# A Nanobody Against a Bacterial Thioesterase, Swap by Swap

The target is a thioesterase from an unclassified member of the Betaproteobacteria.

Target sequence: MEATEKKLIWSQKLIVRWSDLDANGHVNNAVFFTYYEQSRIDWLQSIIGQTTPDGYGAVVKKTSCTYLQPVNYPATLDIKLFVGKAGRTSFPTYSEIWTAKSSPEKVAEGDAIMVWVNRETGKPHALPDFLRELLVS

Starting nanobody: QVQLQESGGGLVQAGGSLRLSCAASGTDFIIPFMGWYRQAPGKERELVAGIRYGGSTRYADSVKSRFTISRDNAKNTVYLQMNSLKPEDTAVYYCAAISFIQGKIIYWGQGTQVTVSS

Backbone model:
Amino acid sequence: MEATEKKLIWSQKLIVRWSDLDANGHVNNAVFFTYYEQSRIDWLQSIIGQTTPDGYGAVVKKTSCTYLQPVNYPATLDIKLFVGKAGRTSFPTYSEIWTAKSSPEKVAEGDAIMVWVNRETGKPHALPDFLRELLVS
Amino acid sequence: QVQLQESGGGLVQAGGSLRLSCAASGTDFIIPFMGWYRQAPGKERELVAGIRYGGSTRYADSVKSRFTISRDNAKNTVYLQMNSLKPEDTAVYYCAAISFIQGKIIYWGQGTQVTVSS
């Protein structure tokens, strides 16, 4: 059994929009990735401000979603963002989306591999020390 | 519970300098934002300077170029170097910290008095 060490770093509420739905009245599968993206962006902004004081930032290399329950409208969801062990230029994030009810139920899990890049050149760059200190060691 | 301990306030002549410190304790989690607010008699509390964990800063217009905020992430401590002080800088200065682990929560220090005499 592989235990993945991860660290909760961010929580926020998410309000499902009418435009998030597919024709069957459920949140579109692809839209879940925008929820994960927004939470990563909000977290990074809380740490470093706007995307890049020096022209650097994180981009997604790989991302996935596991769908556990359909989500209807209207709904308010809770998203939790975790980080894992850093690589040289990369780090994993793990997200969970839960119903915002008194007995919360998990509706999805989302993972991403993030890479620190120079936004002008697109080239990977070593994680800055402050970011390494936030991650799992 | 996050607790903030300020130090470094006092009485200083106009044109002088002070350095405020604020150490956060009572938590193992990272504090994304730390900063200083001030409140003069009869006025509302206003942001003076803030600094994010990654080092980016912001300043009130009235203090830019005179005040410098910095932080030591290993010690969870924020510093405010205040130079060229003016009587209008007289206020109680409050340390603030903002966490987002369980939603947005703002923690406040007890405040330290800064008095600038002319």
């Amino acid at each position: 059994m592989e235990a993945t060490e991860k660290k909760l770093i961010w929580s926020q509420k998410l309000i499902v929009r009418w435009s998030d739905l597919d024709a069957n009245g459920h949140v579109n599968n692809a839209v879940f990735f925008t929820y994960y993206e927004q939470s990563r962006i909000d977290w990074l902004q809380s740490i470093i401000g706007q995307t890049t004081p020096d022209g650097y930032g994180a981009v997604v290399k790989k991302t996935s979603c596991t769908y556990l329950q359909p989500v209807n409208y209207p709904a308010t969801l809770d998203i939790k963002l975790f980080v894992g062990k850093a690589g040289r230029t990369s780090f994993p994030t793990y997200s969970e989306i839960w119903t915002a009810k008194s007995s919360p139920e998990k509706v999805a899990e989302g993972d991403a591999i993030m890479v620190w890049v120079n936004r002008e050149t697109g080239k990977p760059h070593a994680l800055p020390d402050f970011l390494r200190e936030l991650l799992v060691s | 519970q996050v607790q903030l301990q300020e130090s470094g306030g006092g009485l200083v002549q106009a044109g002088g300098s002070l350095r405020l410190s604020c150490a956060a304790s009572g938590t193992d989690f990272i504090i994304p934002f730390m900063g200083w607010y001030r409140q003069a008699p009869g006025k509302e509390r206003e942001l003076v300077a803030g600094i994010r964990y990654g080092g980016s800063t912001r300043y009130a217009d009235s203090v830019k170029s005179r005040f410098t905020i910095s932080r030591d992430n290993a010690k969870n401590t924020v510093y405010l170097q205040m130079n060229s002080l003016k009587p209008e800088d007289t206020a109680v200065y409050y340390c603030a910290a903002i966490s987002f682990i369980q939603g947005k929560i703002i923690y406040w220090g007890q405040g330290t008095q800064v008095t600038v005499s002319s």

Every structure described here, and every gain, loss or neutral effect, is a computational estimate and not a laboratory measurement.

## CDR3 and CDR2 beside Ser11 and Ile47

The first design makes the swap Gly103His in the binder's third binding loop, CDR3 (residues are counted sequentially along each chain). It underperforms the template, meaning the best design so far, in silico, so the template stays as it is. Gly103 has only a marginal contact with the target's Ser11. The model finds no reliable placement for the histidine variant, so its contacts are unknown. A bulky ring may simply need more room than glycine leaves.

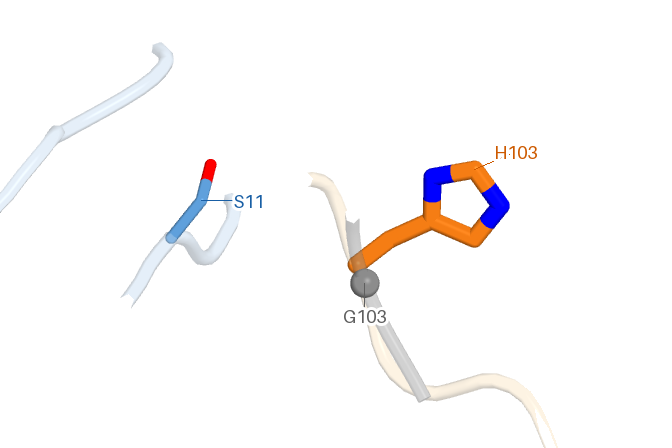
Close-up of Gly103His with the target's Ser11; the old side chain is gray, the new one orange and the target blue. Throughout, dashed lines are the polar contacts of just the one model drawn; the text goes by what most predictions agree on, which may be fewer bonds.

The next design carries Gly54Phe, in CDR2. It is a poorer predicted binder than the template, which is kept. Gly54 has no side chain to offer, but its backbone hydrogen-bonds with the backbone of the target's Ile47. With phenylalanine, the model no longer settles on a trustworthy pose. The likely problem is size: a large ring now has to fit where there was almost nothing.

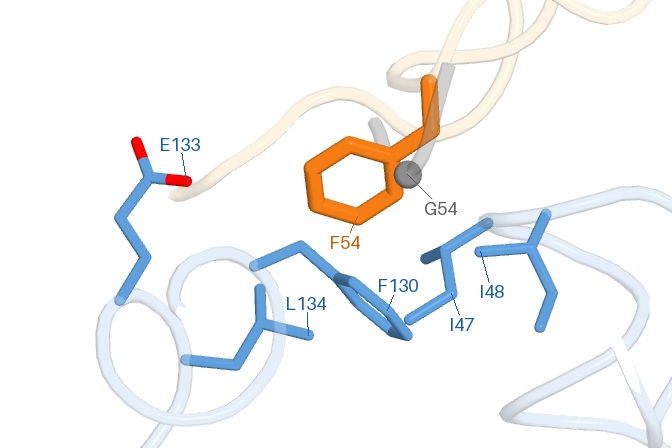
Close-up of Gly54Phe with the target's Ile47, Ile48, Phe130, Glu133 and Leu134.

Phe100Val returns to CDR3, and this design is predicted to destabilize the complex relative to the template, which is unchanged. Phe100 lies against the target's Trp10 and Ser46, while its backbone pairs with that of Ser11. Valine is also hydrophobic, though smaller and not aromatic. No dependable pose emerges for it, so the contacts do not show which difference matters.

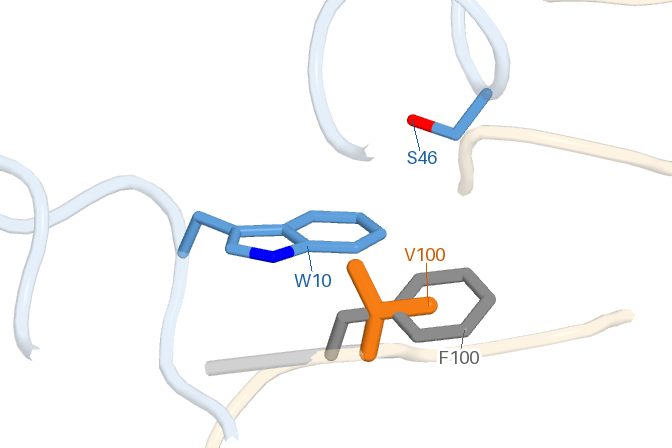
Close-up of Phe100Val with the target's Trp10 and Ser46.

## CDR1 and CDR2 along the Ser46–Ile47 helix

Pro32Arg changes CDR1. The design is a far poorer predicted binder, and the template stands. Pro32 sits against Ser46 and Ile47 on a helix of the target, a compact nonpolar residue in a close-fitting spot. Arginine is long and charged, and the model cannot place the variant with confidence. Its bulk and charge probably suit this surface badly.

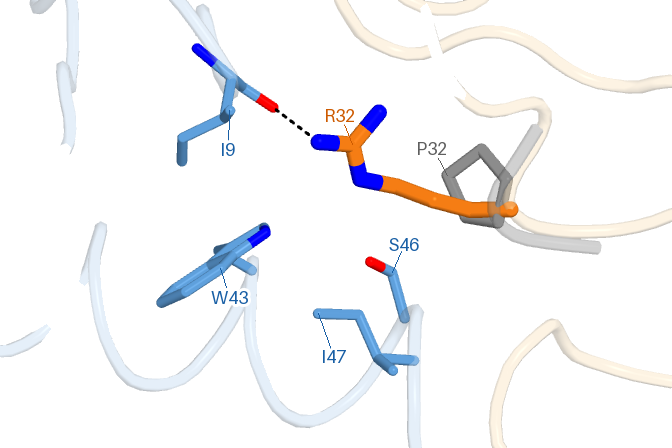
Close-up of Pro32Arg with the target's Ile9, Trp43, Ser46 and Ile47.

Gly54Trp puts an even larger aromatic residue at the CDR2 position already described. The design underperforms in silico, and the template is retained. What is at stake is again the backbone pairing between Gly54 and the target's Ile47, and again no reliable pose is found. The result is consistent with too much bulk at this position.

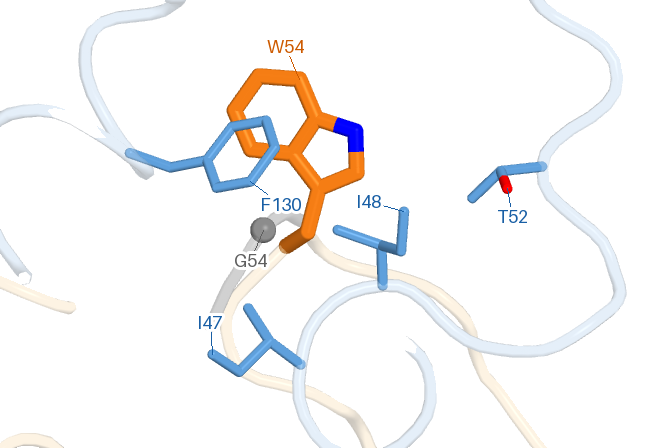
Close-up of Gly54Trp with the target's Ile47, Ile48, Thr52 and Phe130.

Gly54Asp tries a much smaller side chain, this time with a negative charge. It is predicted to destabilize the complex severely, so the template remains in place. The model offers no confident arrangement to compare with glycine's backbone bond to Ile47. Since aspartate is far smaller than tryptophan, size alone is an unlikely explanation; a charge placed near hydrophobic Ile48 and Phe130 may be the greater cost.

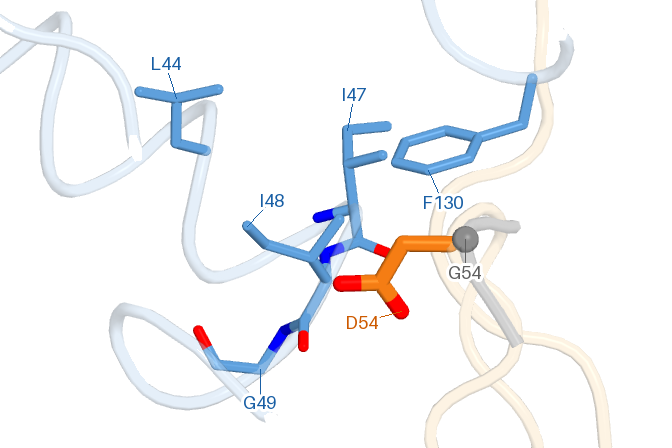
Close-up of Gly54Asp, laid onto the earlier design's pose, with the target's Leu44, Ile47, Ile48, Gly49 and Phe130.

## The hydrophobic surface from Trp10 to Leu134

Phe100Met keeps a sizeable hydrophobic side chain in CDR3 but removes the aromatic ring. The design is a poorer predicted binder, and the template does not change. Phe100's contacts with the target's Trp10 and Ser46 have no dependable counterpart here, because the methionine variant lacks a confident pose. Hydrophobic character by itself is evidently not enough for the model, but the contacts do not say what is missing.

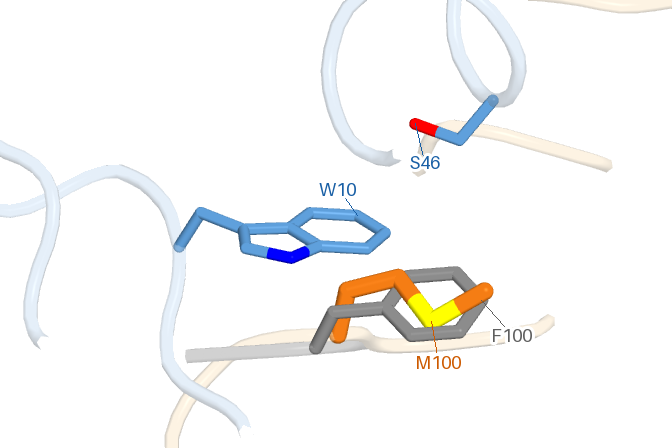
Close-up of Phe100Met with the target's Trp10 and Ser46.

Tyr53Asn, in CDR2, falls far short of the template in silico, and the template is kept. Tyr53 spreads its ring over the target's Ile47, Phe130 and Leu134 and hydrogen-bonds to Glu133. Asparagine is small and polar, and its variant cannot be placed reliably. It probably cannot replace the ring's broad hydrophobic cover.

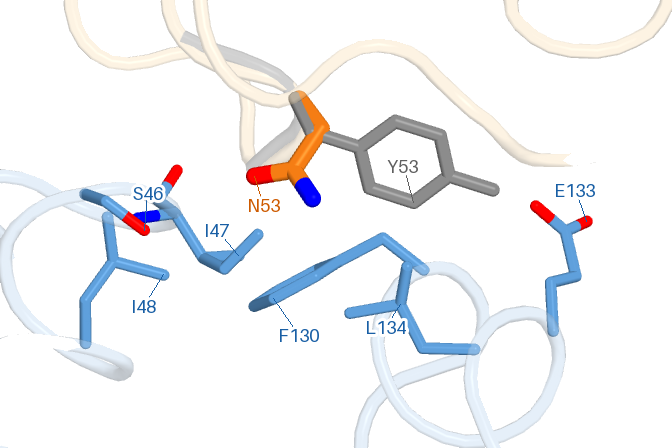
Close-up of Tyr53Asn, laid onto the earlier design's pose, with the target's Ser46, Ile47, Ile48, Phe130, Glu133 and Leu134.

Ile30Tyr, in CDR1, strongly outperforms the template in silico and becomes the new template. Ile30 touches only the target's Leu134. Tyr30 lies against Ile9, Ile47 and Leu134, and its side chain hydrogen-bonds to Trp43 and to the backbone of Ile9. Pro32's contact with Ile47 and Phe100's with Ser46 disappear. The inferred advantage is that tyrosine joins a broad aromatic face to a polar hydroxyl, where isoleucine has only a greasy side chain.

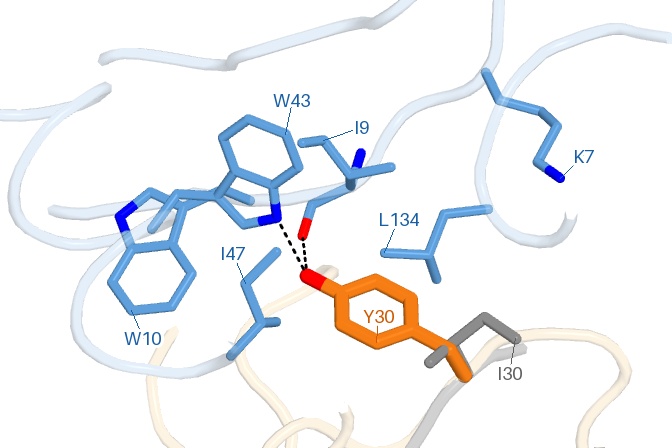
Close-up of Ile30Tyr with the target's Lys7, Ile9, Trp10, Trp43, Ile47 and Leu134.

## From the Gln45–Gly49 segment to the Trp10 strand

Arg52Gln, in CDR2, is predicted to destabilize the complex by a wide margin, leaving the Tyr30 design as the template. Arg52 hydrogen-bonds to the backbone of the target's Gln45 and lies along Ser46, Ile47 and Gly49. Glutamine is polar too, but shorter and uncharged, and its variant has no trustworthy pose. It may lack the reach to serve both roles.

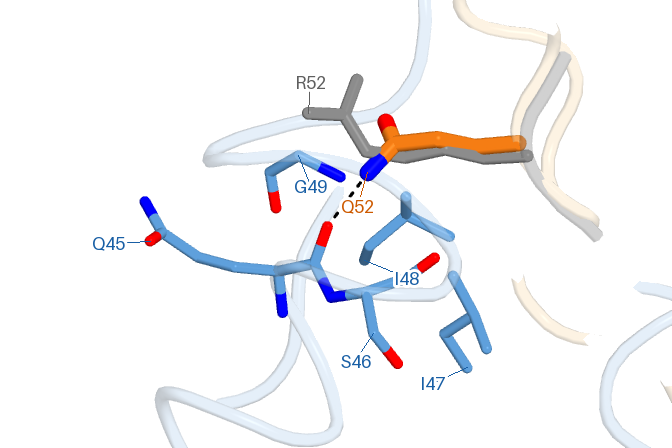
Close-up of Arg52Gln with the target's Gln45, Ser46, Ile47, Ile48 and Gly49.

Phe100Pro is a better predicted binder than the template and takes its place. Pro100 keeps both the contact with the target's Trp10 and the backbone pairing with Ser11. Around it, Gln102 gains a backbone pairing with Ser11, Pro32 reaches Trp10, and the binder's Ser56 meets the target's Pro53. In exchange, Tyr30 leaves Ile47, and Ile101 loses Ile9 and its backbone's hydrogen bond to Ser11. Proline's rigid ring, which valine and methionine lack, may help hold the loop in a suitable shape.

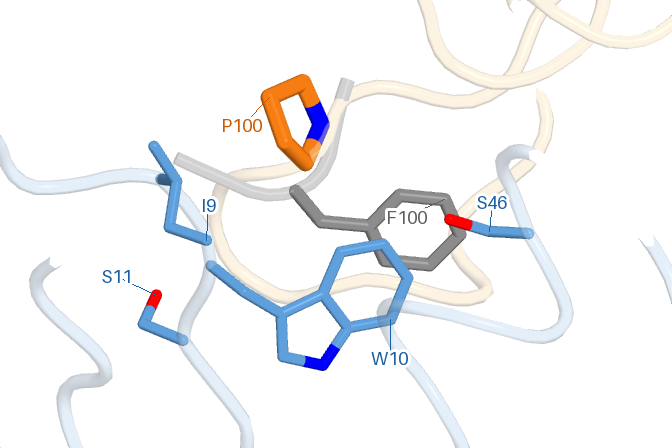
Close-up of Phe100Pro with the target's Ile9, Trp10, Ser11 and Ser46.

Tyr53Pro, in CDR2, is a far poorer predicted binder, so the Pro100 design remains the template. Of Tyr53's contacts with Ile47, Phe130 and Leu134, proline retains only Ile47. Tyr30 also gives up its bond to the backbone of Ile9, although it gains contact with Trp43 and a hydrogen bond to Ser46. The small ring of proline presumably covers too little of this hydrophobic area.

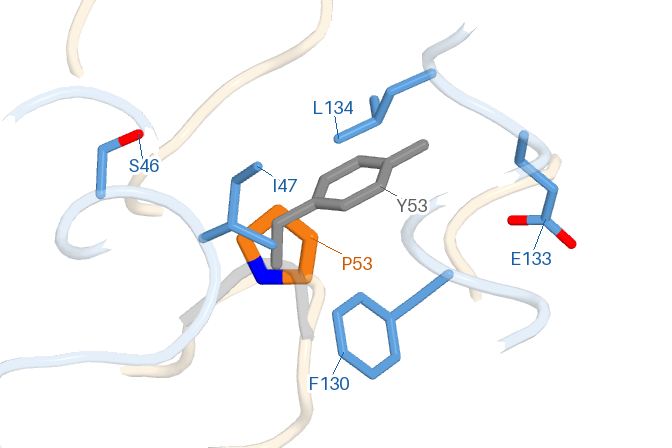
Close-up of Tyr53Pro with the target's Ser46, Ile47, Phe130, Glu133 and Leu134.

Ile101Pro places a second proline next to Pro100 in CDR3. The design underperforms heavily in silico, and the template holds. Pro101 still touches the target's Leu8, as Ile101 does, and its backbone gains hydrogen bonding with Ser11. Meanwhile Pro100 and Gln102 both lose their backbone pairings with Ser11. The bonding is rearranged more than removed, so the contacts only partly account for so large a predicted loss.

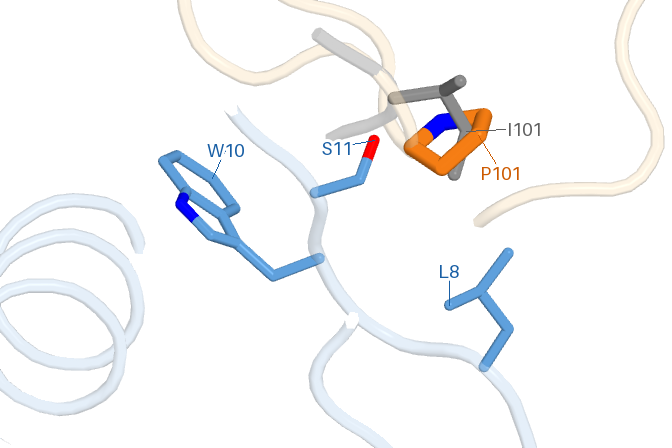
Close-up of Ile101Pro with the target's Leu8, Trp10 and Ser11.

## CDR1 and CDR2 around Trp43, Ile47 and Phe130

Pro32Ser, in CDR1, is predicted to destabilize the complex greatly, and the template is not replaced. Pro32 touches the target's Trp10 and Ser46; serine keeps only Ser46. Elsewhere, the salt bridge between the binder's Lys104 and the target's Asp42 is lost, while Tyr30 regains Ile47. Serine is small enough for the site, but it is more polar and offers less nonpolar surface to Trp10, a plausible part of the cost.

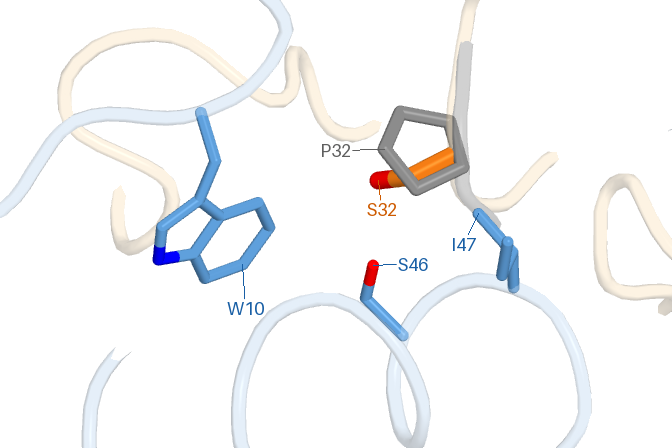
Close-up of Pro32Ser with the target's Trp10, Ser46 and Ile47.

Tyr53Phe removes only a hydroxyl from the CDR2 ring. The design is predicted to bind about as well as the template, which is left unchanged. Phenylalanine keeps the same contacts with the target's Ile47, Phe130 and Leu134, and the template's pose at this stage shows no hydrogen bond from Tyr53 to Glu133. The aromatic ring therefore seems to matter more here than the hydroxyl.

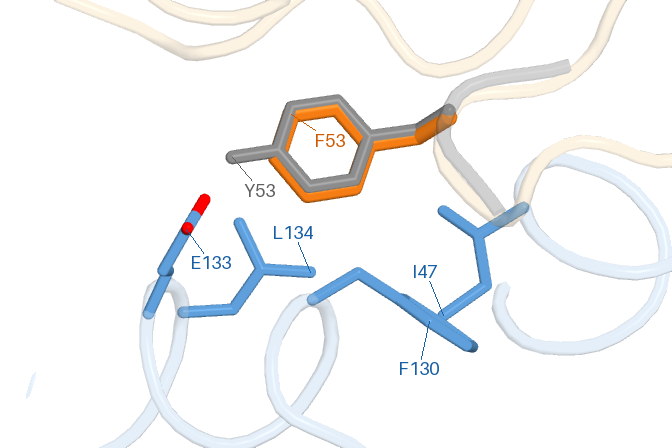
Close-up of Tyr53Phe with the target's Ile47, Phe130, Glu133 and Leu134.

Gly54Ser, in CDR2, outperforms the template in silico and replaces it. Ser54 preserves the backbone pairing with the target's Ile47, adds a side-chain hydrogen bond to that residue's backbone, and touches Ile48 and Phe130. Arg52 gains a hydrogen bond to the backbone of Ser46, though it no longer lies against that residue. Pro32 loses Trp10, and Ser56 loses Pro53. Serine is small, polar and uncharged, which may be why it fits where bulky or charged residues fare poorly.

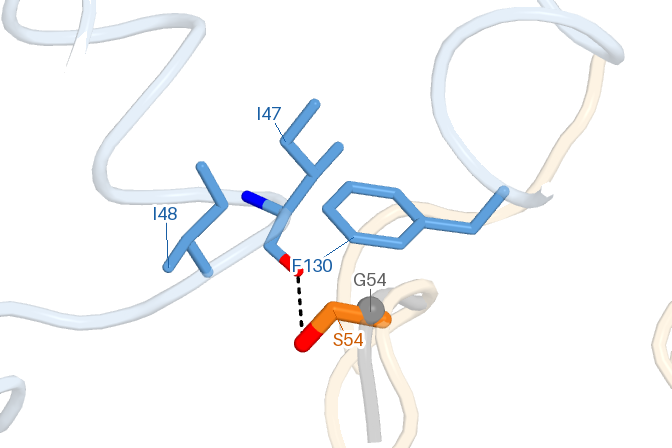
Close-up of Gly54Ser with the target's Ile47, Ile48 and Phe130.

Arg52Gly strips the neighboring side chain away. It is a much poorer predicted binder, and the Ser54 design stays as the template. Arg52 hydrogen-bonds to the backbones of the target's Gln45 and Ser46 and lies against Ile47, Ile48 and Gly49. Glycine has no side chain with which to do any of this, and the variant has no reliable pose.

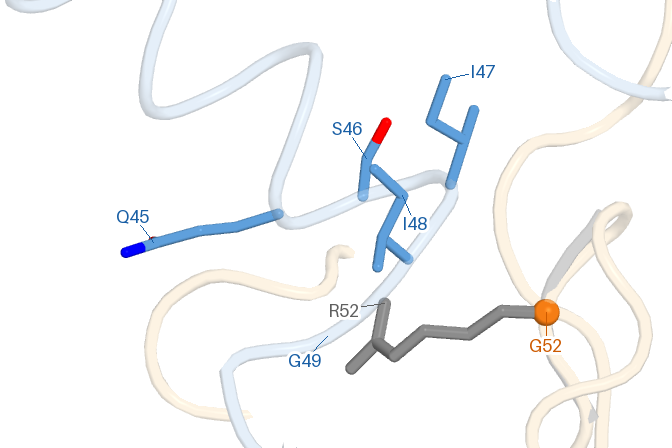
Close-up of Arg52Gly, laid onto the earlier design's pose, with the target's Gln45, Ser46, Ile47, Ile48 and Gly49.

Tyr30Phe, in CDR1, is predicted to weaken the complex markedly, so the template keeps its tyrosine. Phe30 still rests against the target's Ile9, Ile47 and Leu134, but the hydrogen bonds to Trp43 and the backbone of Ile9 are gone. With the hydrophobic contacts intact, the missing hydroxyl is the likely reason.

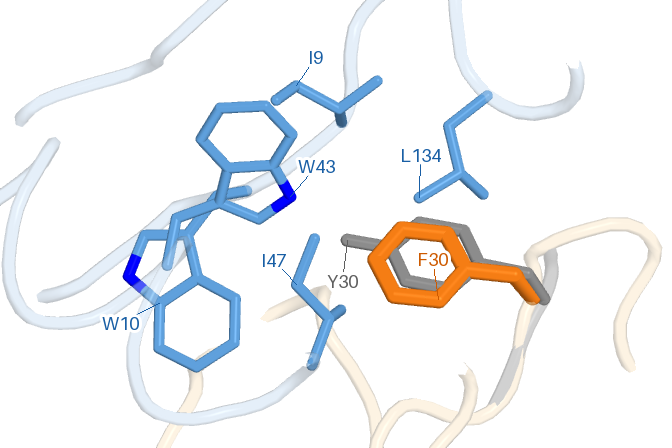
Close-up of Tyr30Phe with the target's Ile9, Trp10, Trp43, Ile47 and Leu134.

## The complete interface

The best design overall is therefore the starting nanobody with Ile30Tyr + Phe100Pro + Gly54Ser, and it is a far better predicted binder than the start.

Final nanobody: QVQLQESGGGLVQAGGSLRLSCAASGTDFYIPFMGWYRQAPGKERELVAGIRYSGSTRYADSVKSRFTISRDNAKNTVYLQMNSLKPEDTAVYYCAAISPIQGKIIYWGQGTQVTVSS

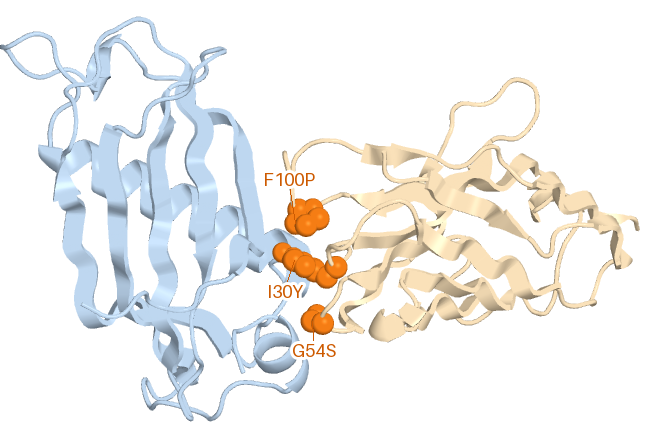
The whole final complex, with the target pale blue, the binder pale orange and the side chains that differ from the start shown as orange spheres.

## What this target wants from a binder

The predictions favor a binder that combines hydrophobic cover with well-placed hydrogen bonds. At position 30 they favor tyrosine, whose ring covers Ile9, Ile47 and Leu134 while its hydroxyl serves Trp43 and the backbone of Ile9. At position 53 they favor a large aromatic ring over Ile47, Phe130 and Leu134; tyrosine and phenylalanine score alike, while asparagine and proline fall far behind.

Position 52 calls for arginine, long enough to reach the backbone of the Gln45–Ser46 stretch; neither glutamine nor glycine substitutes for it. Position 54 suits a small, uncharged residue, with serine ahead of glycine, and both large aromatics and aspartate are best avoided. Position 32 favors compact, nonpolar proline over arginine or serine.

In CDR3, proline is favored at position 100, beside Trp10, over phenylalanine, valine and methionine, though the reason is less certain. Proline is not welcome everywhere in the loop: at position 101, isoleucine is preferred. Glycine is preferred to histidine at 103, the only alternative tried there. Lys104's salt bridge with Asp42 looks worth keeping, but no swap tests it directly.